Substitutions in a nanobody against a Rhodoferax DUF1653 protein

The target was a DUF1653 domain-containing protein from Rhodoferax, possibly one domain of it: MPPIPLNPDQCKPGVQLRHYKGGLYTVVGTCLIEATLELGVLYKPLQGDKQDTVWMRPLADMQEMVSTENGTVPRFVVIAEAE

The starting nanobody, numbered sequentially along its chain, was: QVQLVESGGGPVEAGGSLRLSCAASGRTSSIKIMAWFRQAPGKEREFLSVLYLDFDLKSIADSVKGRFTMSRDPAKITVYLQMNGLKPEDTAVYYCAAANRINGRNMALGSAYDDWGQGTQVTVSS

Modelled complex:
């Protein structure tokens, strides 16, 4: 499917993401960030020889637009929805 | 757009319990987050609890943890605040608030919320 924005409805385990630098990830869950009570998204590398570290970013940070050589794009996009 | 109506306040003796309700009406499908605040006379508004409606995620302020519990009706946009072990210092107007989107705002701050109820008075006597 074509890439789509990372919206709250897409913050489910199994959703696959692409970082604007090309890295691929899967969502493993959500949390509350204790200091601000913002929604945090938990994600890990999709495959390859990368470390299986679970990362967290606030959803708003993952949606942030970043400047690249090819224009302004979202930091993360959804490339496959959960079943 | 969205109307929030609190109910369940009133006088109660110290050590007693109350259950507050907040019913949402109008454009309720847009609501993403609901919260409870309170304001005692002469004090700043205090955050009590938040619930993310589309997630199983909630938090309660340390000052009332163990005594207050936030919950929701799964069939409708109604949230509750169960208040146990009430003390005179819990006397305040209790407010329900709603936010229409999830974005990078600090949800412990009243400025993060788009809609507010008129409040319900809780008065705890000794």
């Amino acid at each position: 499917m074509p890439p789509i924005p990372l919206n709250p409805d897409q913050c489910k385990p199994g959703v696959q993401l692409r970082h604007y630098k090309g890295g691929l990830y899967t969502v493993v869950g959500t949390c509350l960030i204790e200091a601000t009570l913002e929604l945090g998204v938990l994600y890990k590398p999709l495959q390859g020889d990368k470390q299986d570290t679970v990362w967290m970013r606030p959803l708003a940070d993952m949606q942030e637009m970043v400047s690249t050589e090819n224009g302004t794009v979202p930091r993360f996009v959804v490339i496959a929805e959960a079943e | 757009q969205v109307q929030l109506v609190e109910s369940g306040g009133g006088p109660v003796e110290a050590g007693g319990s109350l259950r507050l309700s907040c019913a949402a009406s109008g454009r309720t499908s847009s609501i993403k987050i609901m919260a409870w605040f309170r304001q005692a006379p002469g004090k700043e508004r205090e955050f009590l609890s938040v619930l993310y409606l589309d997630f199983d995620l909630k938090s309660i302020a340390d000052s009332v943890k163990g005594r207050f519990t936030m919950s929701r009706d799964p069939a409708k946009i109604t949230v509750y605040l169960q208040m146990n072990g009430l003390k005179p210092e819990d006397t305040a107007v209790y407010y329900c608030a709603a936010a229409n989107r999830i974005n990078g705002r600090n949800m412990a701050l009243g400025s993060a919320y788009d809609d507010w109820g008129q409040g319900t008075q809780v008065t705890v006597s000794s």

All structures and effects described here came from computation, with no experimental measurement.

The first candidate combined Y52H in CDR2 with A108R in CDR3, and predicted affinity fell sharply. The binder's Y52 had rested against target L32 and L39 and hydrogen-bonded to the backbone of L37 and L39. Histidine kept both nonpolar contacts and added E38, but lost the bond to L39. Arginine reached the backbone of target E34 and A35. The lost bond may have mattered, but the contacts did not readily explain so large a drop.

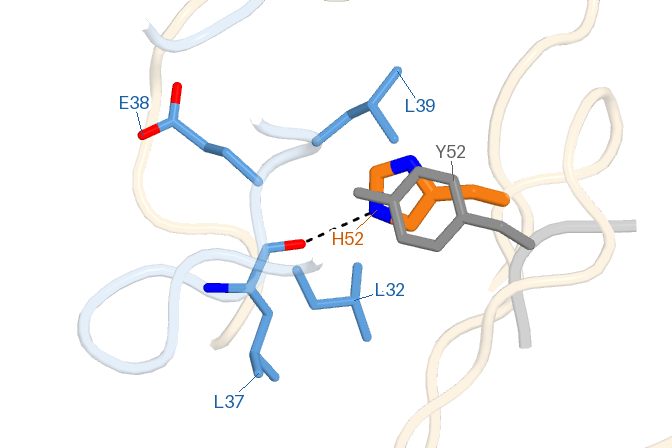
Y52H beside target L32, L37, E38 and L39, with the old side chain gray, the new one orange and the target's residues blue. Only one of the repeated predictions is pictured each time, with dashes for its possible hydrogen bonds; the discussion ignores those that don't recur across predictions.

Again from the starting design, S59Y in CDR2 and N106H in CDR3 were predicted to diminish binding. Tyrosine leaned on target L37, which serine had only grazed. Histidine kept the asparagine's contact with target T36 and added a hydrogen bond to the backbone of A35. So here more contact came with a poorer result, perhaps because the larger side chains fitted less comfortably.

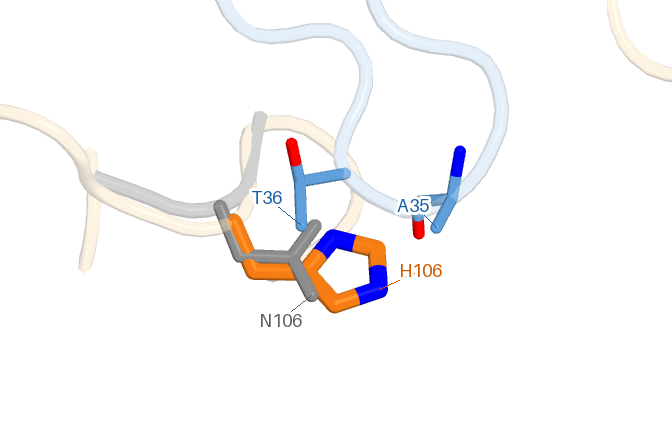
N106H with target A35 and T36.

Next came K58I in CDR2 and G104D in CDR3, a pair predicted to be strongly deleterious. Position 58 just brushed target L32 with either side chain. Aspartate pressed against target A60, where glycine had lain lightly by A60 and E38. An acid near E38, or the loss of glycine's backbone freedom, could have been costly, although the lysine's removal could not be ruled out.

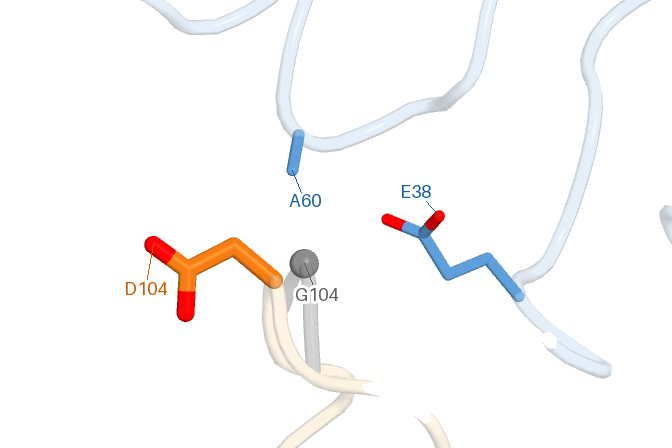
G104D near target E38 and A60.

With S59G and A108R, predicted affinity rose. Glycine, like serine, only skimmed target L32 and L37. Alanine had hardly reached T36 and L37, whereas arginine lay against L37 and hydrogen-bonded to the backbone of target E34 and A35. Its long arm and donor-rich tip suit exposed loop carbonyls. Yet the same bonds had formed in the first candidate, so the partner substitution evidently mattered. Both substitutions were carried forward in the best design so far.

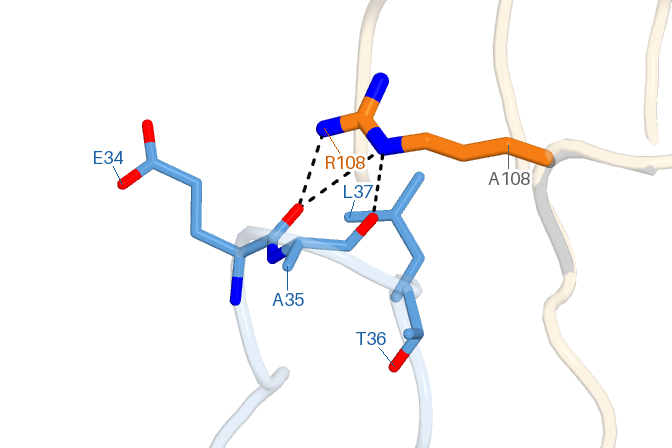
A108R with target E34, A35, T36 and L37.

On that design, F55Y and L57I in CDR2, with N103Y in CDR3, were predicted to be deleterious. Tyrosine 55 kept the phenylalanine's contacts with target P8, C11, T30 and L39 and added a hydrogen bond to the P8 backbone. Isoleucine added target L39 to the leucine's C31 and L32, while position 103 stayed peripheral. The contacts offered no clear reason for the decline.

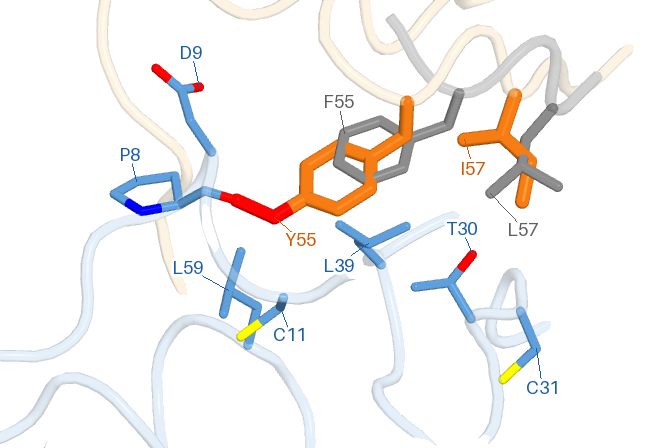
F55Y and L57I among target P8, C11, T30, C31 and L39.

The combination of F55A, N103P and G104E sent predicted affinity steeply down. Alanine gave up nearly all the ring's contacts, keeping a faint one with target L39, and the binder's I102 lost L39 too. Proline met target A60, and glutamate sat at the fringe of target E38. An emptied nonpolar patch, a stiffened CDR3 and neighboring acids were all plausible causes.

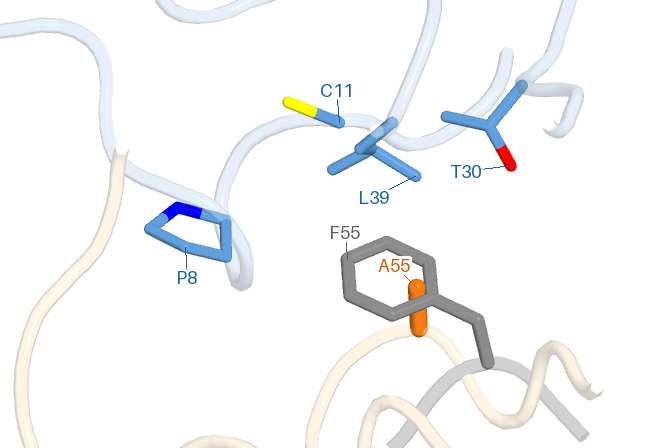
F55A facing target P8, C11, T30 and L39.

The next candidate carried Y52T, plus I102V and R105G in CDR3, and was predicted to diminish binding severely. The nanobody could no longer be placed reliably on the target. Previously, Y52 had supplied backbone hydrogen bonds, I102 had covered target P8 and L39, and R105 had lain loosely near T36 and E38. Shortening all three at once probably removed too much support.

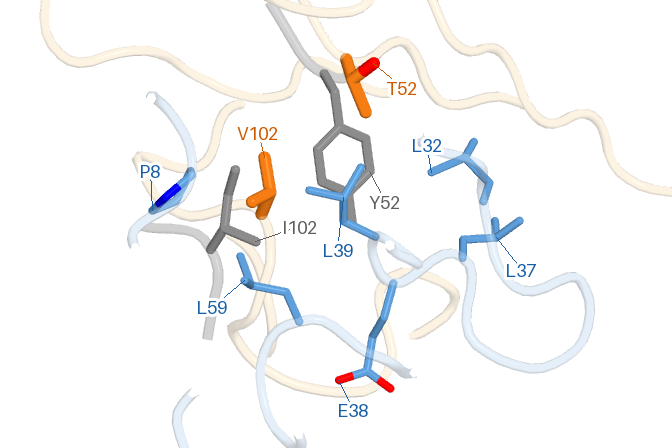
I102V and Y52T with target P8, L32, L37, L39 and L59.

A large fall in predicted affinity followed L57G, G59A and I102L. Glycine 57 lost target C31 and scarcely reached L32, while alanine 59 met L37. Leucine 102 kept target P8 but not L39, and the binder's F55 came away from P8 and T30. Nonpolar contact thus thinned at several places, the likeliest explanation.

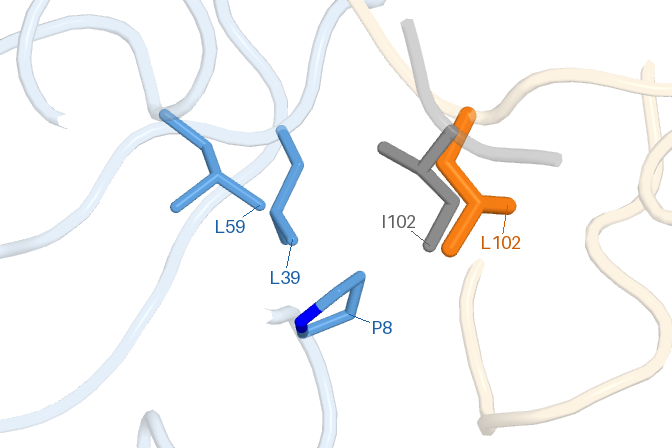
I102L near target P8, L39 and L59.

Pairing F55Y with R108L was predicted to diminish binding. Tyrosine again hydrogen-bonded to the backbone of target P8, this time without nestling against that residue. Leucine kept the contact with target L37, but its hydrocarbon side chain could not replace the arginine's bonds to E34 and A35. That fitted a useful role for arginine, though F55Y had now appeared in two poorer candidates.

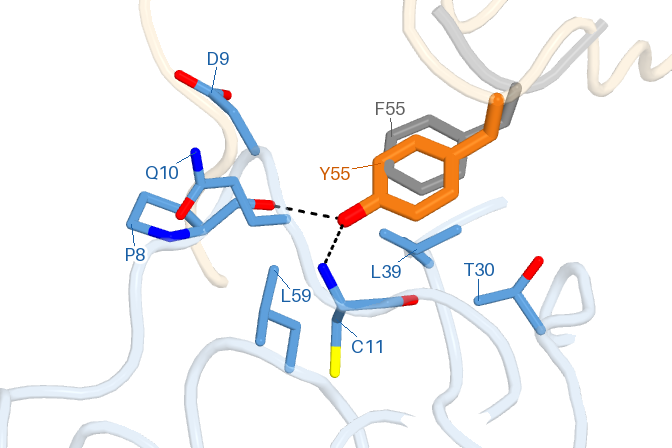
F55Y with target P8, C11, T30 and L39.

Y52W, I102M and R105N together were predicted to be highly deleterious. No dependable binding arrangement emerged, so there were no new contacts to read. Tryptophan may have been too bulky for the tyrosine's place by target L32, L37 and L39, or flexible methionine a poor substitute for isoleucine against P8 and L39. Position 105 also lost its positive charge near target E38.

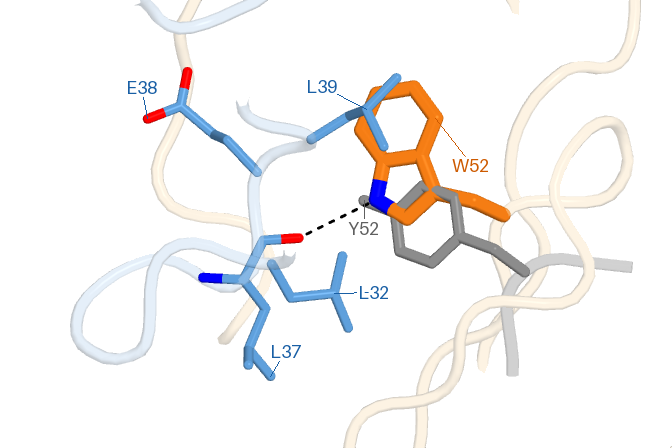
Y52W beside target L32, L37, E38 and L39.

Predicted affinity fell with K58D and N106D. Position 58 remained marginal to target L32, and aspartate 106 touched T36 as asparagine had. However, the binder's R108 lost its hydrogen bond to the E34 backbone. Both substitutions made the nanobody more negative, which may have been unwelcome opposite a stretch bearing target E34 and E38.

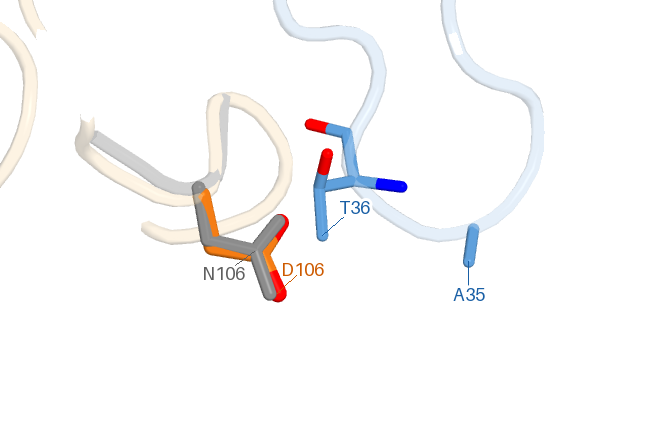
N106D with target A35 and T36.

Two neighboring CDR2 substitutions, D54S and F55P, were predicted to boost binding. Aspartate 54 had no lasting contact, and in the starting design it had sat close to the like charge of target D9. Serine removed that charge and hydrogen-bonded to D9. Proline retained target T30 and L39 while giving up P8 and C11. The new bond, and perhaps a more rigid loop, apparently outweighed the lost ring. This became the best design so far.

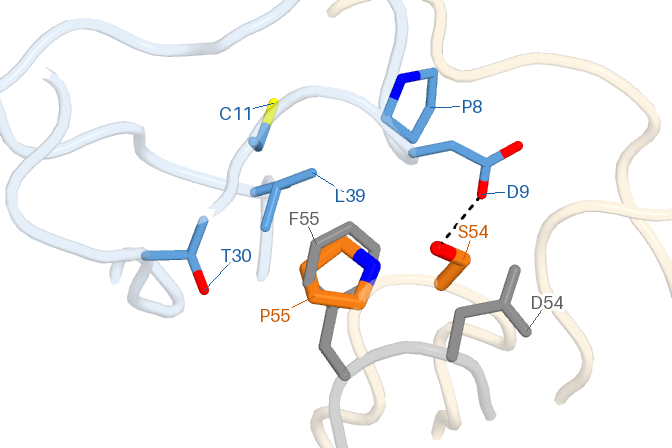
F55P and D54S with target P8, D9, C11, T30 and L39.

From there, S54T, L57Q and K58T lowered predicted affinity. Threonine 54 touched target P8 and D9 but lacked the serine's hydrogen bond. Glutamine bonded to target T30, including its backbone, and kept L32, but gave up the leucine's close fit against T30 and C31. Position 58 stayed peripheral. Polar groups pay a price for leaving water, which the new bonds may not have repaid.

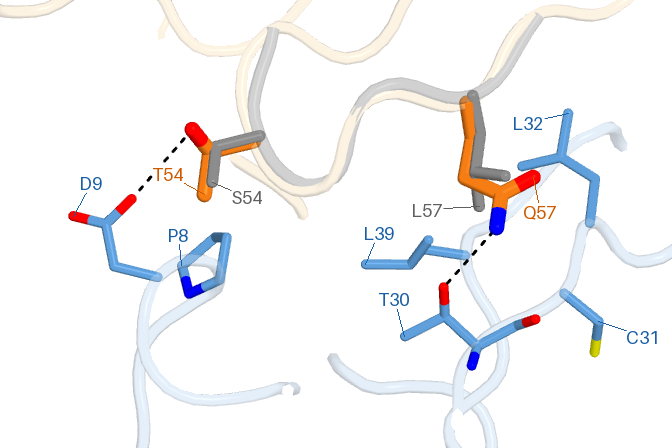
L57Q and S54T with target P8, D9, T30, C31 and L32.

S54H and L57I, with M107I in CDR3, were predicted to diminish binding greatly, and the complex could not be modelled with confidence. Serine had bonded to target D9 and leucine had spanned T30 to L32. Methionine had lain against target L37, its backbone hydrogen-bonded to that of T36. Isoleucine branches close to the backbone and might have disturbed that pairing, but any of the three could have been responsible.

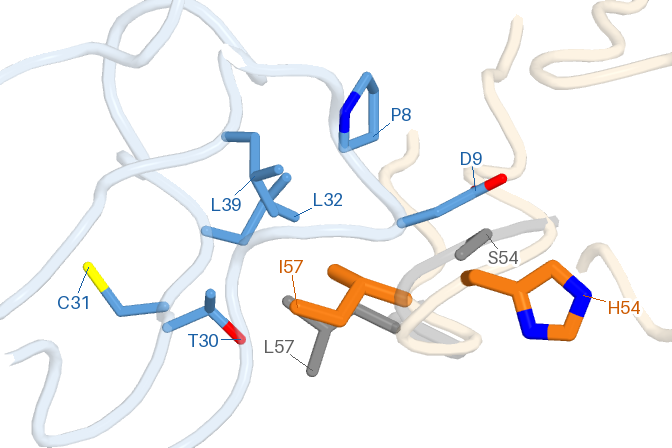
L57I and S54H with target D9, T30, C31 and L32.

Y52H with N106S was predicted to be neutral, and the best design so far was retained. Histidine again traded the hydrogen bond to target L39 for contact with E38, keeping the bond to L37. Serine stayed against target T36 and bonded to its backbone, while the binder's I102 gained A60. Gains and losses may have balanced, and histidine was evidently tolerable in this setting.

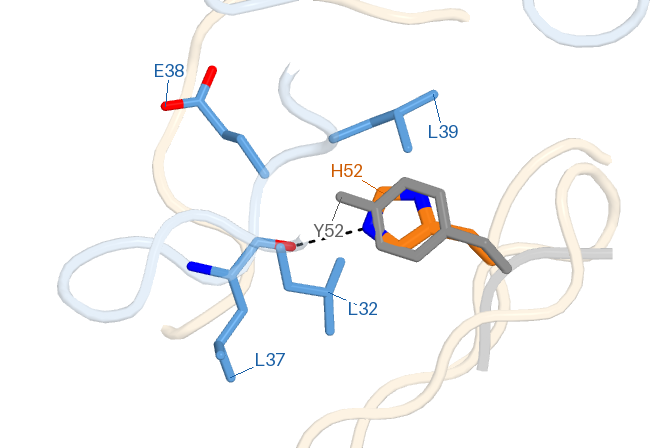
Y52H with target L32, L37, E38 and L39.

For P55F, I102V and N106L, predicted affinity dropped heavily, with no trustworthy placement of the nanobody. Proline had met target T30 and L39, isoleucine P8, L39 and L59, and asparagine T36. Phenylalanine had been accommodated in earlier designs, which cast some suspicion on the shortened 102 or the nonpolar 106, though its own neighbor at 54 had since changed.

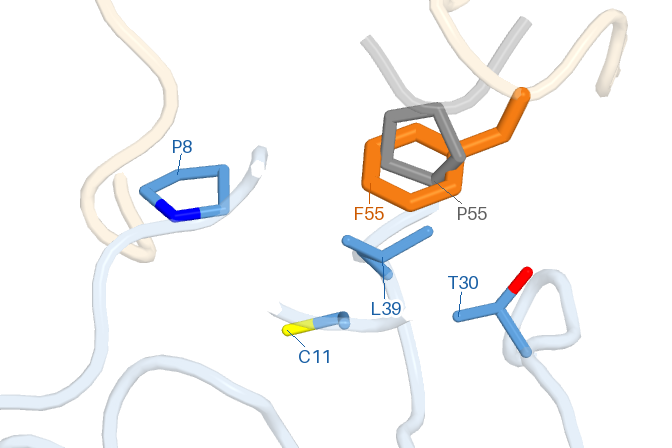
P55F with target P8, C11, T30 and L39.

The candidate with K58F and G104H was predicted to be deleterious. Neither ring found much to hold: phenylalanine grazed target L32, and histidine E38. The binder's R105 gained a salt bridge to E38 and contact with A60, so the contacts did not account for the result. Once again, a decline had accompanied the replacement of K58 and G104.

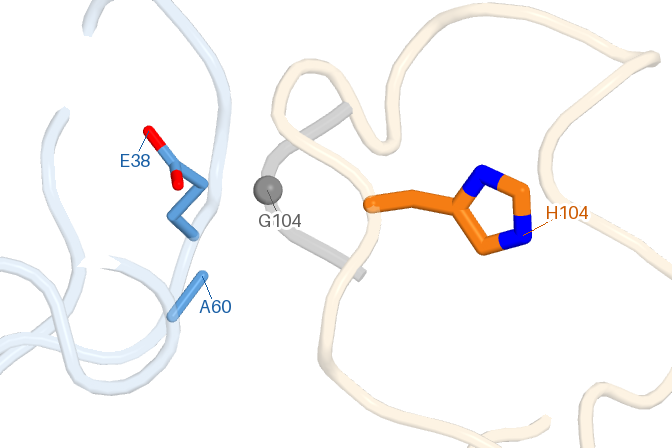
G104H near target E38 and A60.

K32L in the binder's CDR1, together with Y52H and D56G in CDR2, was predicted to be beneficial. Binder positions 32 and 56 had no stable target contact before or after. Histidine made its familiar exchange of the L39 bond for contact with E38. The binder's I102 gained target A60 and Q63 and M107 gained E38, while P55 lost T30. The loops may have settled differently, helped perhaps by one fewer acid. All three substitutions were carried forward.

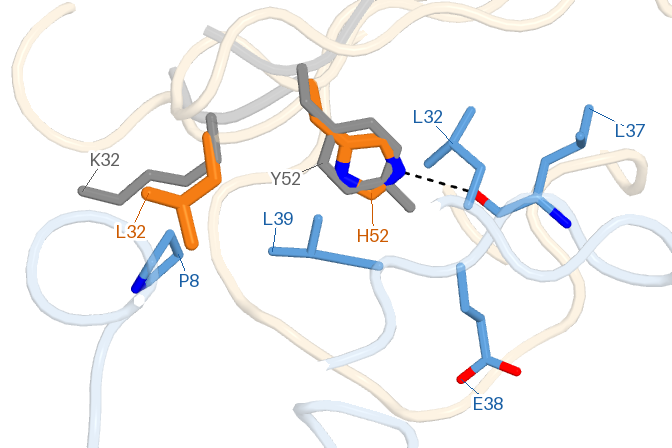
Y52H and K32L with target P8, L32, L37, E38 and L39.

On that design, P55F, G59S and N106S were predicted to be strongly deleterious, and the binding geometry became uncertain. Proline had touched target L39, glycine had skimmed L32 and L37, and asparagine had rested on T36. Since N106S had been part of a neutral pair, the two reversions were the likelier suspects. The revised CDR2 may no longer have suited its original residues.

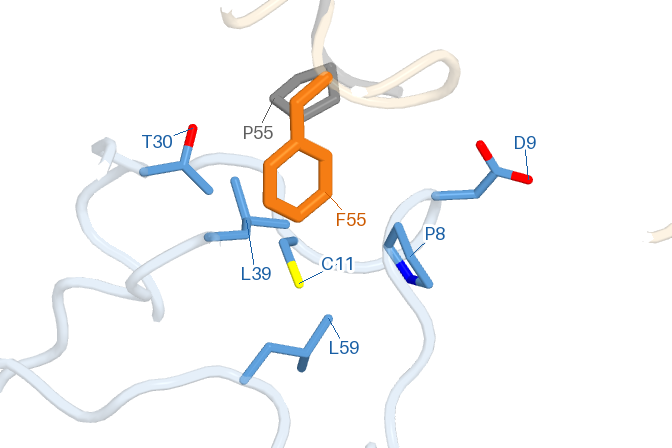
P55F, with the variant laid onto the earlier design's pose, near target P8, C11, T30 and L39.

The best design overall therefore carried K32L, Y52H, D54S, F55P, D56G, S59G and A108R. Its predicted affinity was far above that of the start, and its interface was modelled with confidence. Its sequence was: QVQLVESGGGPVEAGGSLRLSCAASGRTSSILIMAWFRQAPGKEREFLSVLHLSPGLKGIADSVKGRFTMSRDPAKITVYLQMNGLKPEDTAVYYCAAANRINGRNMRLGSAYDDWGQGTQVTVSS

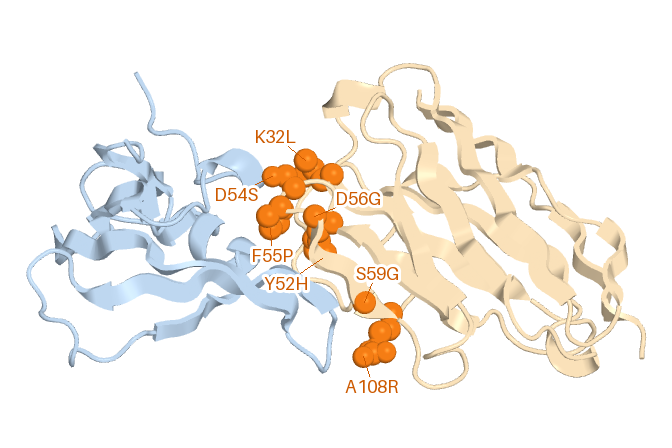
The whole final complex, with the target pale blue, the binder pale orange and the side chains that differ from the start as orange spheres.

So what did this target want? The predictions favored nonpolar cover for its exposed leucines, with hydrogen bonds to the nearby backbone. Binder F47, V50, M107 and R108 gathered around target L37, although the first two were never varied. Position 52 suited a modest ring, tyrosine or, in the later designs, histidine, bonded to the L37 backbone. Leucine was favored at 57 against target T30 to L32, and isoleucine at 102 against P8, L59, A60 and Q63. Around these, the predictions favored a small neutral donor at 54 for target D9, proline beside it on L39, a small polar residue at 106 on T36, and arginine at 108 for the E34 and A35 backbone, with glycine at 59.

Because substitutions always came in groups, these preferences remained inferences. The predictions argued against adding acids to CDR3, replacing K58, G104 or I102, stripping the side chain from 55 or 57, and putting tryptophan or threonine at 52. An extra hydrogen bond or salt bridge was no guarantee of higher predicted affinity, and each substitution had to be judged with its neighbors.